Designing a minibinder for a PemK/MazF family toxin

The target is a PemK/MazF family toxin from a type II toxin-antitoxin system of Campylobacterota. The site spans helices, strands and loops, with both hydrophobic and charged side chains.

Target sequence: MDYHQWQVVFIHFGDYLEEFEEGKTYTKEDFPYGINVGREFSKPHMAIILSPNPLCRGDTILVAPITKYTPGDEERWDKIVLEKERESFLEKKSSIHLSAIRVVSKKRILRPIFPYIHKSTQREIKKRITSFFRIL

The starting binder has 63 residues: KEINLEQLLYLMAEIFNDFMKKNKPENAEGTLFFDEKKKKAYLKIVYQDAKSGKLKKEFVPIV

Modelled complex:
Amino acid sequence: MDYHQWQVVFIHFGDYLEEFEEGKTYTKEDFPYGINVGREFSKPHMAIILSPNPLCRGDTILVAPITKYTPGDEERWDKIVLEKERESFLEKKSSIHLSAIRVVSKKRILRPIFPYIHKSTQREIKKRITSFFRIL
Amino acid sequence: KEINLEQLLYLMAEIFNDFMKKNKPENAEGTLFFDEKKKKAYLKIVYQDAKSGKLKKEFVPIV
């Protein structure tokens, strides 16, 4: 199966991974936005393939997860609210999580959902990432 | 920091691929991680060590 940038796929994010390392402790206070790999995505979710097309040829893919909308998402730098009127593959109002971009095995991809997100969404993703790194 | 989406994605892929090549873990996953206190972004790699079978993690800075 050939994948390409801006494609929407269904991905199984696996089970919750407990944090541990021999002799070392990490807390959520040390890493408030990146600690819980897999916990928020222990079941299939839609995700947007971000990998530039040349990188889509490898065994792994970079994706941004999509979750259901939560009030206040509009005010978060790391979330882009998606309306079903703009993105027809959606059943409900949703949000892209830009702070949860992941490198995952293609084996986690369950099925394709939609060929391309709307171009305005593509531009907003690019804009948000560039703007965030300028102030970081 | 002057970094766009494409640069970020190539860096994440490069870091992850180098890690996989060097460490050859049984399982691994890389996640973008922002440390707002330190004003830094990392690739957080959670992996299963091939020798011990234990879950471990490493934070690799992104520029």

All structures and changes in binding here are computed, and none is measured. Each mutant is compared with the reference, the best design up to that point, and edits are always to the binder.

Would asparagine 17 to arginine be expected to raise or lower binding? Prediction: raise it, most likely. In the binder's first helix, Asn17 only grazes target Thr60, and arginine finds no lasting partner, so the contacts leave the gain unexplained. This mutant becomes the reference.

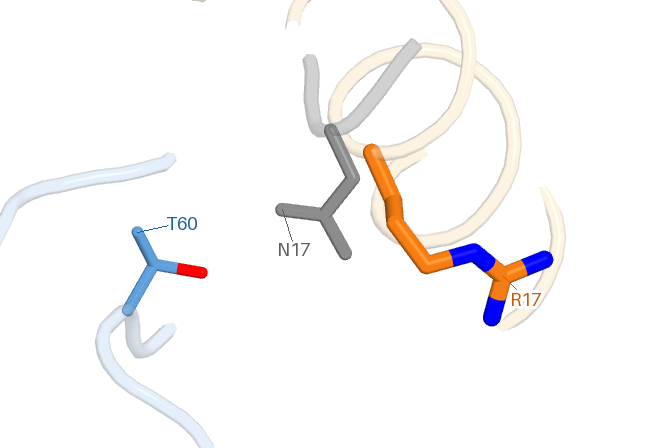
Asparagine 17 to arginine near target Thr60, with the old side chain gray, the new one orange and target residues blue. Dashes in these pictures mark polar contacts in a single prediction; the discussion ignores those that don't recur across predictions.

Is leucine 8 to isoleucine favourable or unfavourable for binding? Prediction: strongly unfavourable. Leu8, in the same helix, rests against target Ile129 and Phe133, while the mutant cannot be placed reliably on the target. Isoleucine branches closer to the backbone, which may suit neither the helix nor this patch.

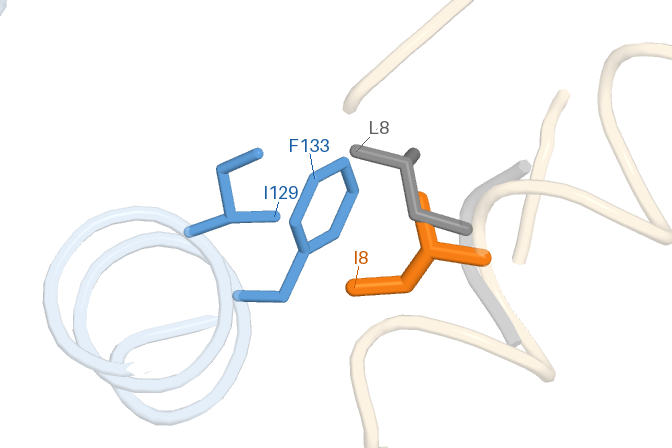
Leucine 8 to isoleucine, with target Ile129 and Phe133.

What is leucine 55 to valine likely to do to binding? Prediction: likely nothing. On the binder's third strand, Leu55 touches target Phe20, Tyr26, Phe31 and Ile35. Valine keeps Phe20, Tyr26 and the backbone hydrogen bonds to target Gly23 and Lys24, which apparently suffices. The reference keeps leucine.

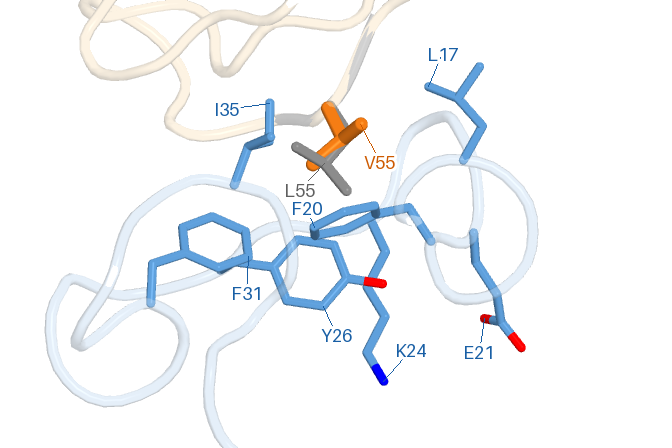
Leucine 55 to valine, with target Phe20, Tyr26, Phe31 and Ile35.

Where does leucine 9 to tryptophan stand relative to the reference? Prediction: far behind it. Leu9, in the first helix, nestles among target Leu50, Pro52 and Leu62. Tryptophan yields no trustworthy model of the complex, perhaps because its rings are too bulky for that space.

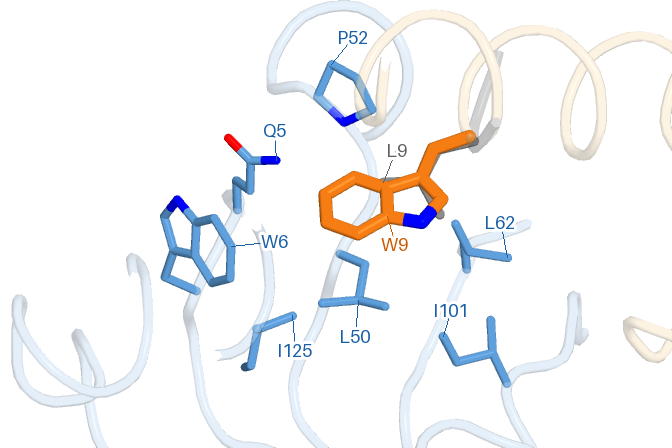
Leucine 9 to tryptophan, with target Leu50, Pro52 and Leu62.

Does leucine 55 to isoleucine leave the binder with less affinity? Prediction: no, it retains about the same. Isoleucine touches target Leu17 and Phe31, giving up leucine's other partners and its backbone hydrogen bonds. This patch seems to accept several aliphatic shapes, and the reference stands.

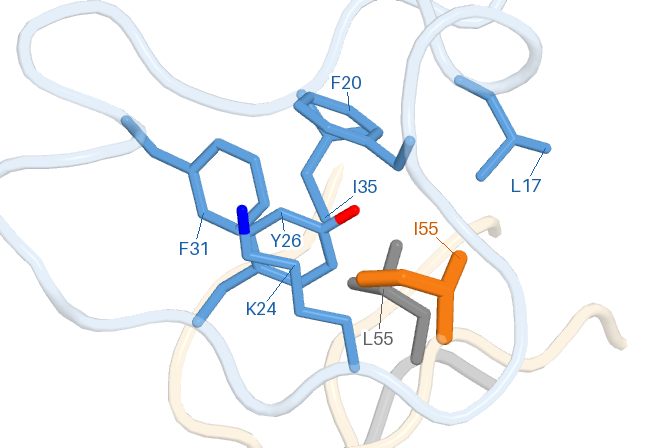
Leucine 55 to isoleucine, with target Leu17, Phe20, Tyr26 and Phe31.

Does isoleucine 3 to phenylalanine weaken binding? Prediction: yes, greatly. Either side chain in the binder's opening loop meets target Phe133, but the mutant loses the backbone hydrogen bonds from binder Lys1 to target Phe133 and Arg134. The ring may push the end of the chain out of place.

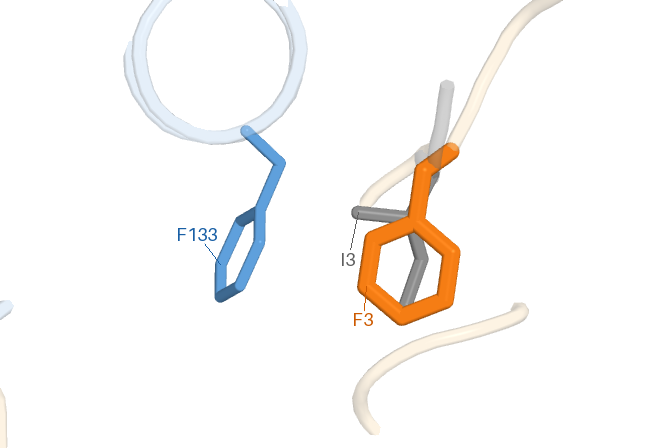
Isoleucine 3 to phenylalanine, with target Phe133.

Would tyrosine 10 to valine, together with leucine 55 to tyrosine, raise or lower binding? Prediction: lower it sharply, most likely. Binder Tyr10 lies against target Pro52 and the target's own Leu55, and no dependable arrangement emerges for the mutant. Lost helix packing or crowding at the third strand could be responsible, but the edits are not tested separately.

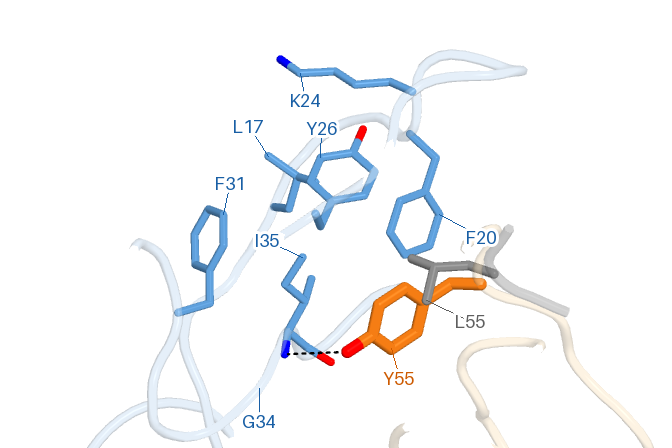
Leucine 55 to tyrosine, with target Phe20, Tyr26, Phe31 and Ile35.

Is methionine 12 to threonine, paired with asparagine 27 to tryptophan, favourable or unfavourable? Prediction: unfavourable. Met12 reaches from the first helix to target Leu62, Ile101 and Val103, whereas threonine reaches only Leu62. On the first strand, tryptophan touches target Ile35 just as asparagine does. The opening loop also shifts, losing its bonds to target Phe133 and Arg134. Thinner hydrophobic packing is a plausible cause, though neither edit is isolated.

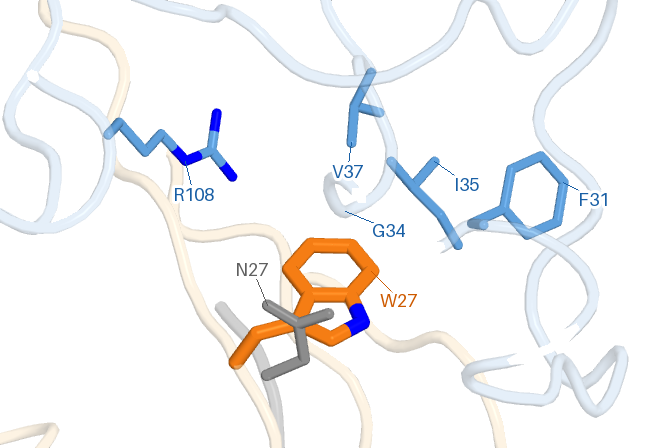
Asparagine 27 to tryptophan, with target Phe31, Ile35 and Arg108.

What are threonine 31 to glutamate and glutamine 48 to leucine likely to do together? Prediction: likely enhance binding. On the first strand, Thr31 simply touches target Arg102, while glutamate adds a salt bridge to it and contacts target Val37 and Ala100. On the second strand, Leu48 trades glutamine's hydrogen bond to the target Tyr26 backbone for packing against Tyr26 and Thr27. Charge pairing and hydrophobic contact may each help, and both edits enter the reference.

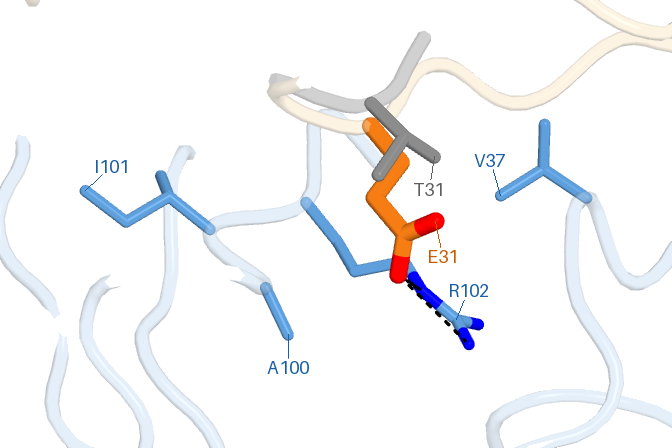
Threonine 31 to glutamate, with target Val37, Ala100 and Arg102.

Where does alanine 13 to glutamate stand against this reference? Prediction: level with it. Glutamate keeps this helix position's contact with target Leu55, adds Leu62 and hydrogen-bonds to Thr60. The cost of putting a charge among leucines may cancel those gains, and alanine stays.

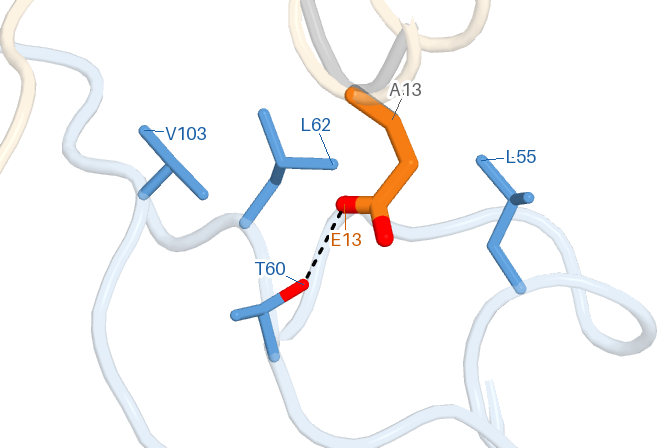
Alanine 13 to glutamate, with target Leu55, Thr60 and Leu62.

Does lysine 1 to serine leave less affinity? Prediction: no, it retains about the same. The binder's first residue holds target Phe133 and Arg134 through backbone hydrogen bonds, which serine makes as well. The side chain seems to matter little, and lysine remains.

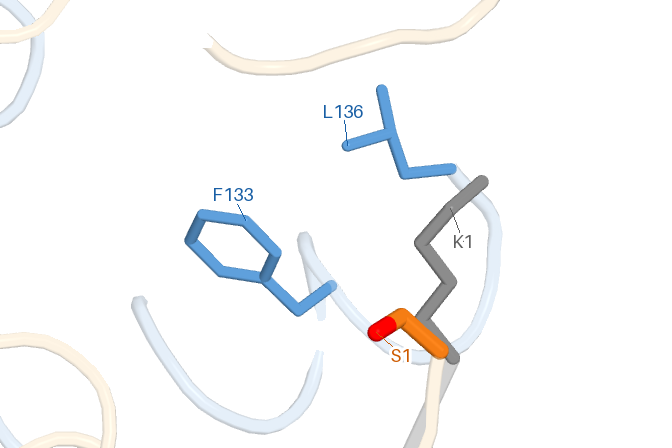
Lysine 1 to serine, with target Phe133 and Leu136.

Does leucine 9 to asparagine, with glutamate 31 to leucine, weaken binding? Prediction: yes, severely. Asparagine still touches target Pro52 and Leu62, but replaces packing against Leu50 with a hydrogen bond to its backbone. Leu31 loses target Val37 and the salt bridge to Arg102. A polar group in a greasy spot and a missing charge pair could each contribute.

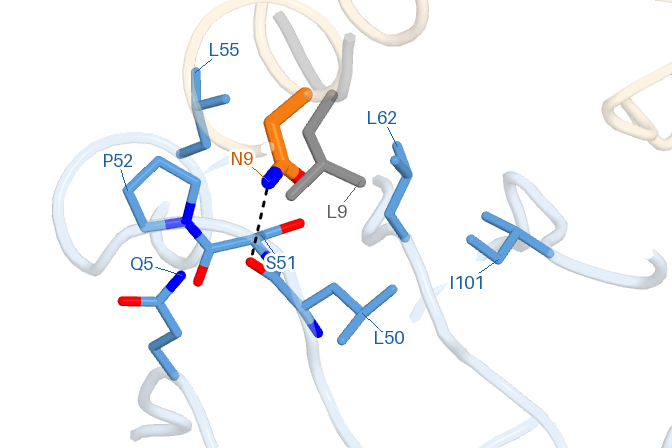
Leucine 9 to asparagine, with target Leu50, Pro52 and Leu62.

Would leucine 9 to tyrosine raise or lower binding? Prediction: lower it a great deal, most likely. As with tryptophan, the modelling cannot settle where the binder sits. The space among target Leu50, Pro52 and Leu62 appears to prefer a nonpolar side chain of leucine's size.

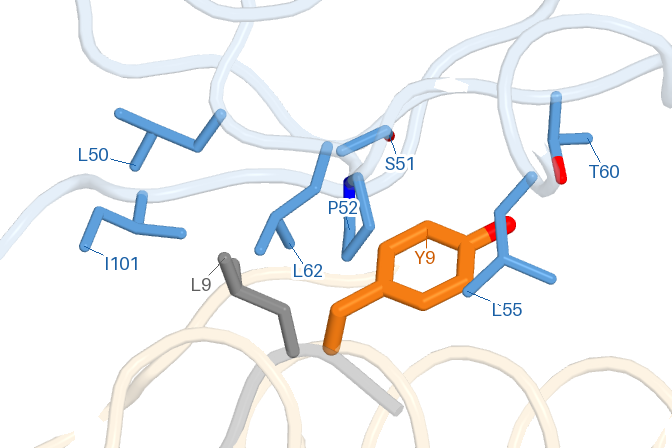
Leucine 9 to tyrosine, with target Leu50, Pro52 and Leu62.

Is leucine 5 to valine favourable or unfavourable? Prediction: very unfavourable. Near the start of the first helix, valine keeps leucine's contacts with target Lys126 and Ile129 and adds Thr130, but binder Lys1 loses its backbone bonds. The shorter side chain, less suited to helices, may reseat this end of the binder.

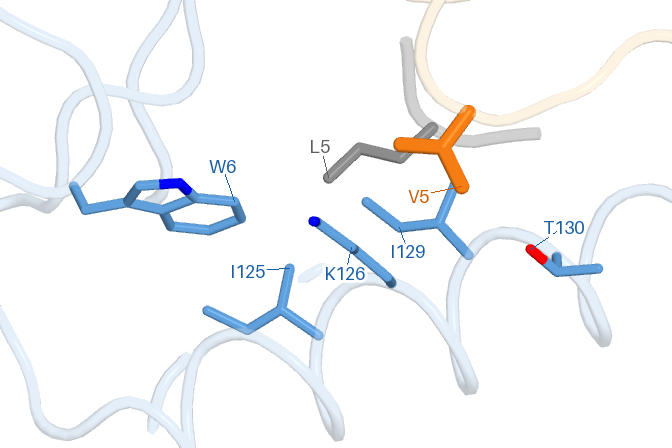
Leucine 5 to valine, with target Lys126, Ile129 and Thr130.

What is glycine 30 to methionine likely to do? Prediction: likely diminish binding, by a wide margin. Gly30, on the first strand, pairs backbone to backbone with target Val103. Methionine keeps that pairing and touches Val103, yet binder Phe16 loses target Thr60 and binder Glu29 loses packing against Arg102. A side chain here may wedge the surfaces apart.

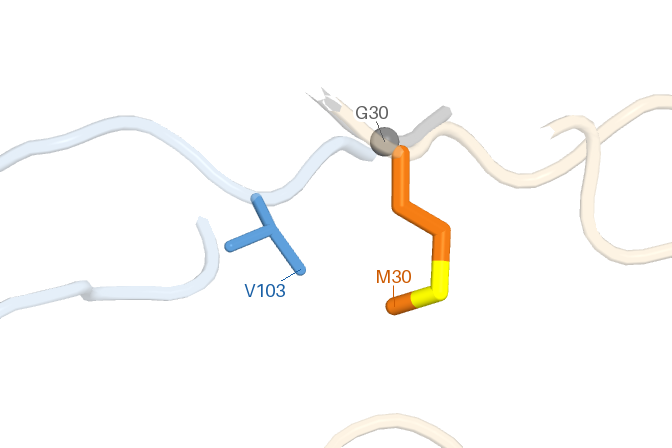
Glycine 30 to methionine, with target Val103.

Where does glycine 30 to tyrosine stand? Prediction: far behind the reference. The binder's placement becomes uncertain, so no new contacts can be trusted. Taken with methionine, this suggests little room where the strand passes target Val103.

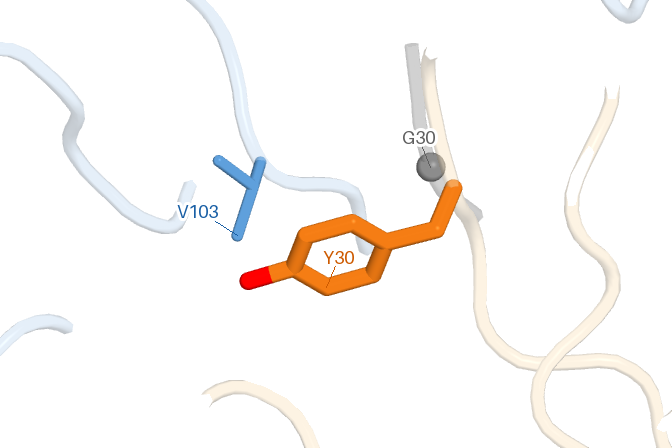
Glycine 30 to tyrosine, with target Val103.

Does alanine 41 to glutamate leave less affinity? Prediction: yes, much less. Ala41, on the second strand, touches target Phe133. Glutamate keeps that contact and reaches Leu136, but binder Phe34 loses Phe133 and binder Lys1 loses its backbone bonds. A longer, charged side chain probably disrupts this hydrophobic cluster.

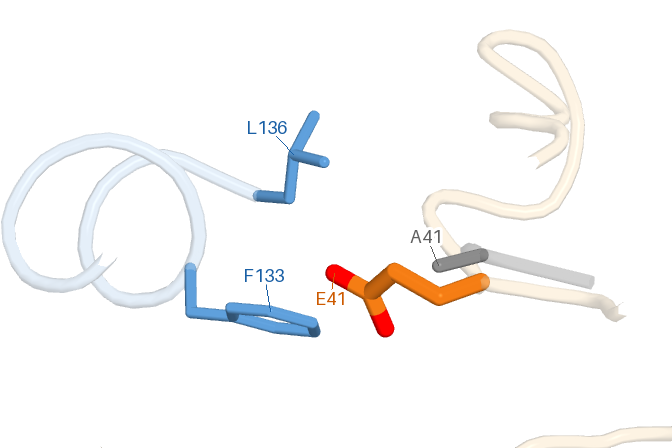
Alanine 41 to glutamate, with target Phe133 and Leu136.

Does alanine 28 to leucine, with glutamate 31 to methionine, weaken binding? Prediction: yes, it does. On the first strand, residue 28 only skims target Arg108 in either form. Methionine keeps target Ala100 and Arg102 but loses Val37 and the salt bridge. That loss is a plausible explanation, although Leu28 may share the blame.

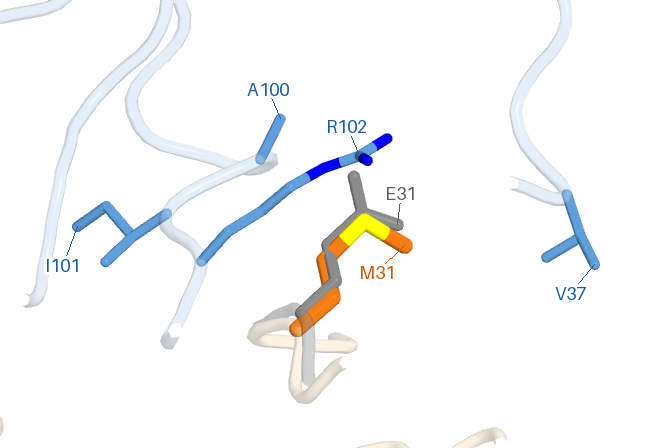
Glutamate 31 to methionine, with target Val37, Ala100 and Arg102.

Would glutamate 29 to isoleucine raise or lower binding? Prediction: raise it, most likely. On the first strand, Glu29 forms salt bridges with target Arg102 and Arg108. Isoleucine gives these up, keeps target Val37 and Val104, and lies against Asn36 and Arg108, while binder Asn27 gains hydrogen bonds to target Arg108 and the Ile35 backbone. A strand-friendly hydrophobic residue probably suits the valines better, and Glu31 still pairs with Arg102. This edit is kept.

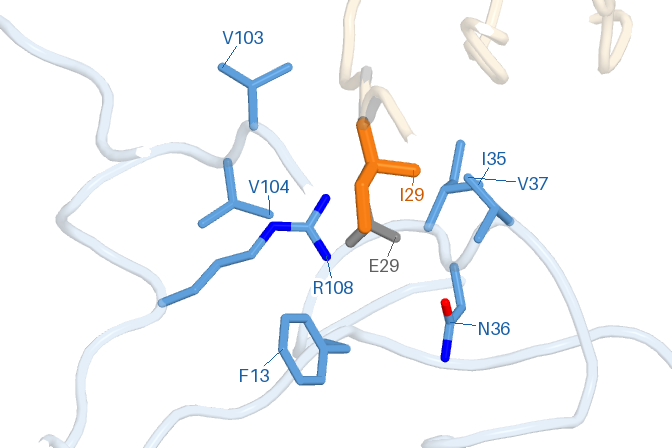
Glutamate 29 to isoleucine, with target Asn36, Val37, Val104 and Arg108.

That mutant is the best design overall, carrying Arg17, Ile29, Glu31 and Leu48. It is predicted to bind far better than the starting binder, with a confidently modelled interface.

Final sequence: KEINLEQLLYLMAEIFRDFMKKNKPENAIGELFFDEKKKKAYLKIVYLDAKSGKLKKEFVPIV

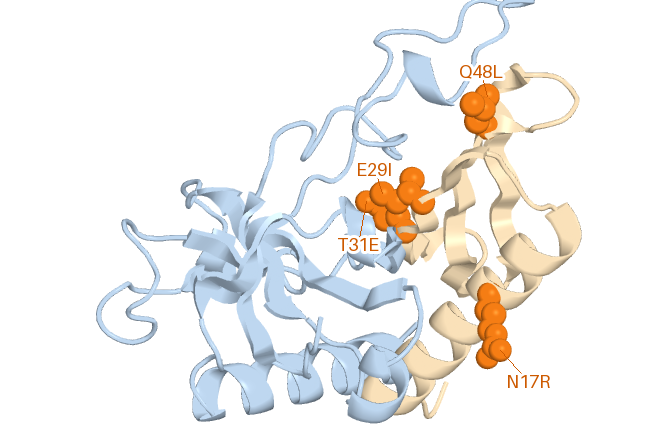
The whole final complex, with the target pale blue, the binder pale orange and side chains that differ from the start as orange spheres.

What does this target want? The predictions favor a hydrophobic helix face, with binder Leu5 and Leu8 against the target helix bearing Ile129 and Phe133, Leu9 among target Leu50, Pro52 and Leu62, and probably Met12 reaching target Ile101. They disfavor valine at position 5, isoleucine at 8 and large aromatics at 9. Around target Phe133, they favor binder Ile3 and a small Ala41, which leave the backbone bonds of the binder's first residue intact.

Along the first strand, the predictions favor glycine at 30 for backbone pairing with target Val103, isoleucine at 29 against target Val37 and Val104, and probably glutamate at 31 facing target Arg102. Binder Leu48 beside target Tyr26 is supported only in combination with Glu31, and Arg17 is favored for reasons that remain unclear. Binder positions 1 and 13 tolerate the changes tried, and 55 accepts leucine, valine or isoleucine. Above all, the predictions favor avoiding bulk or charge in tight hydrophobic spots, even when it adds a contact.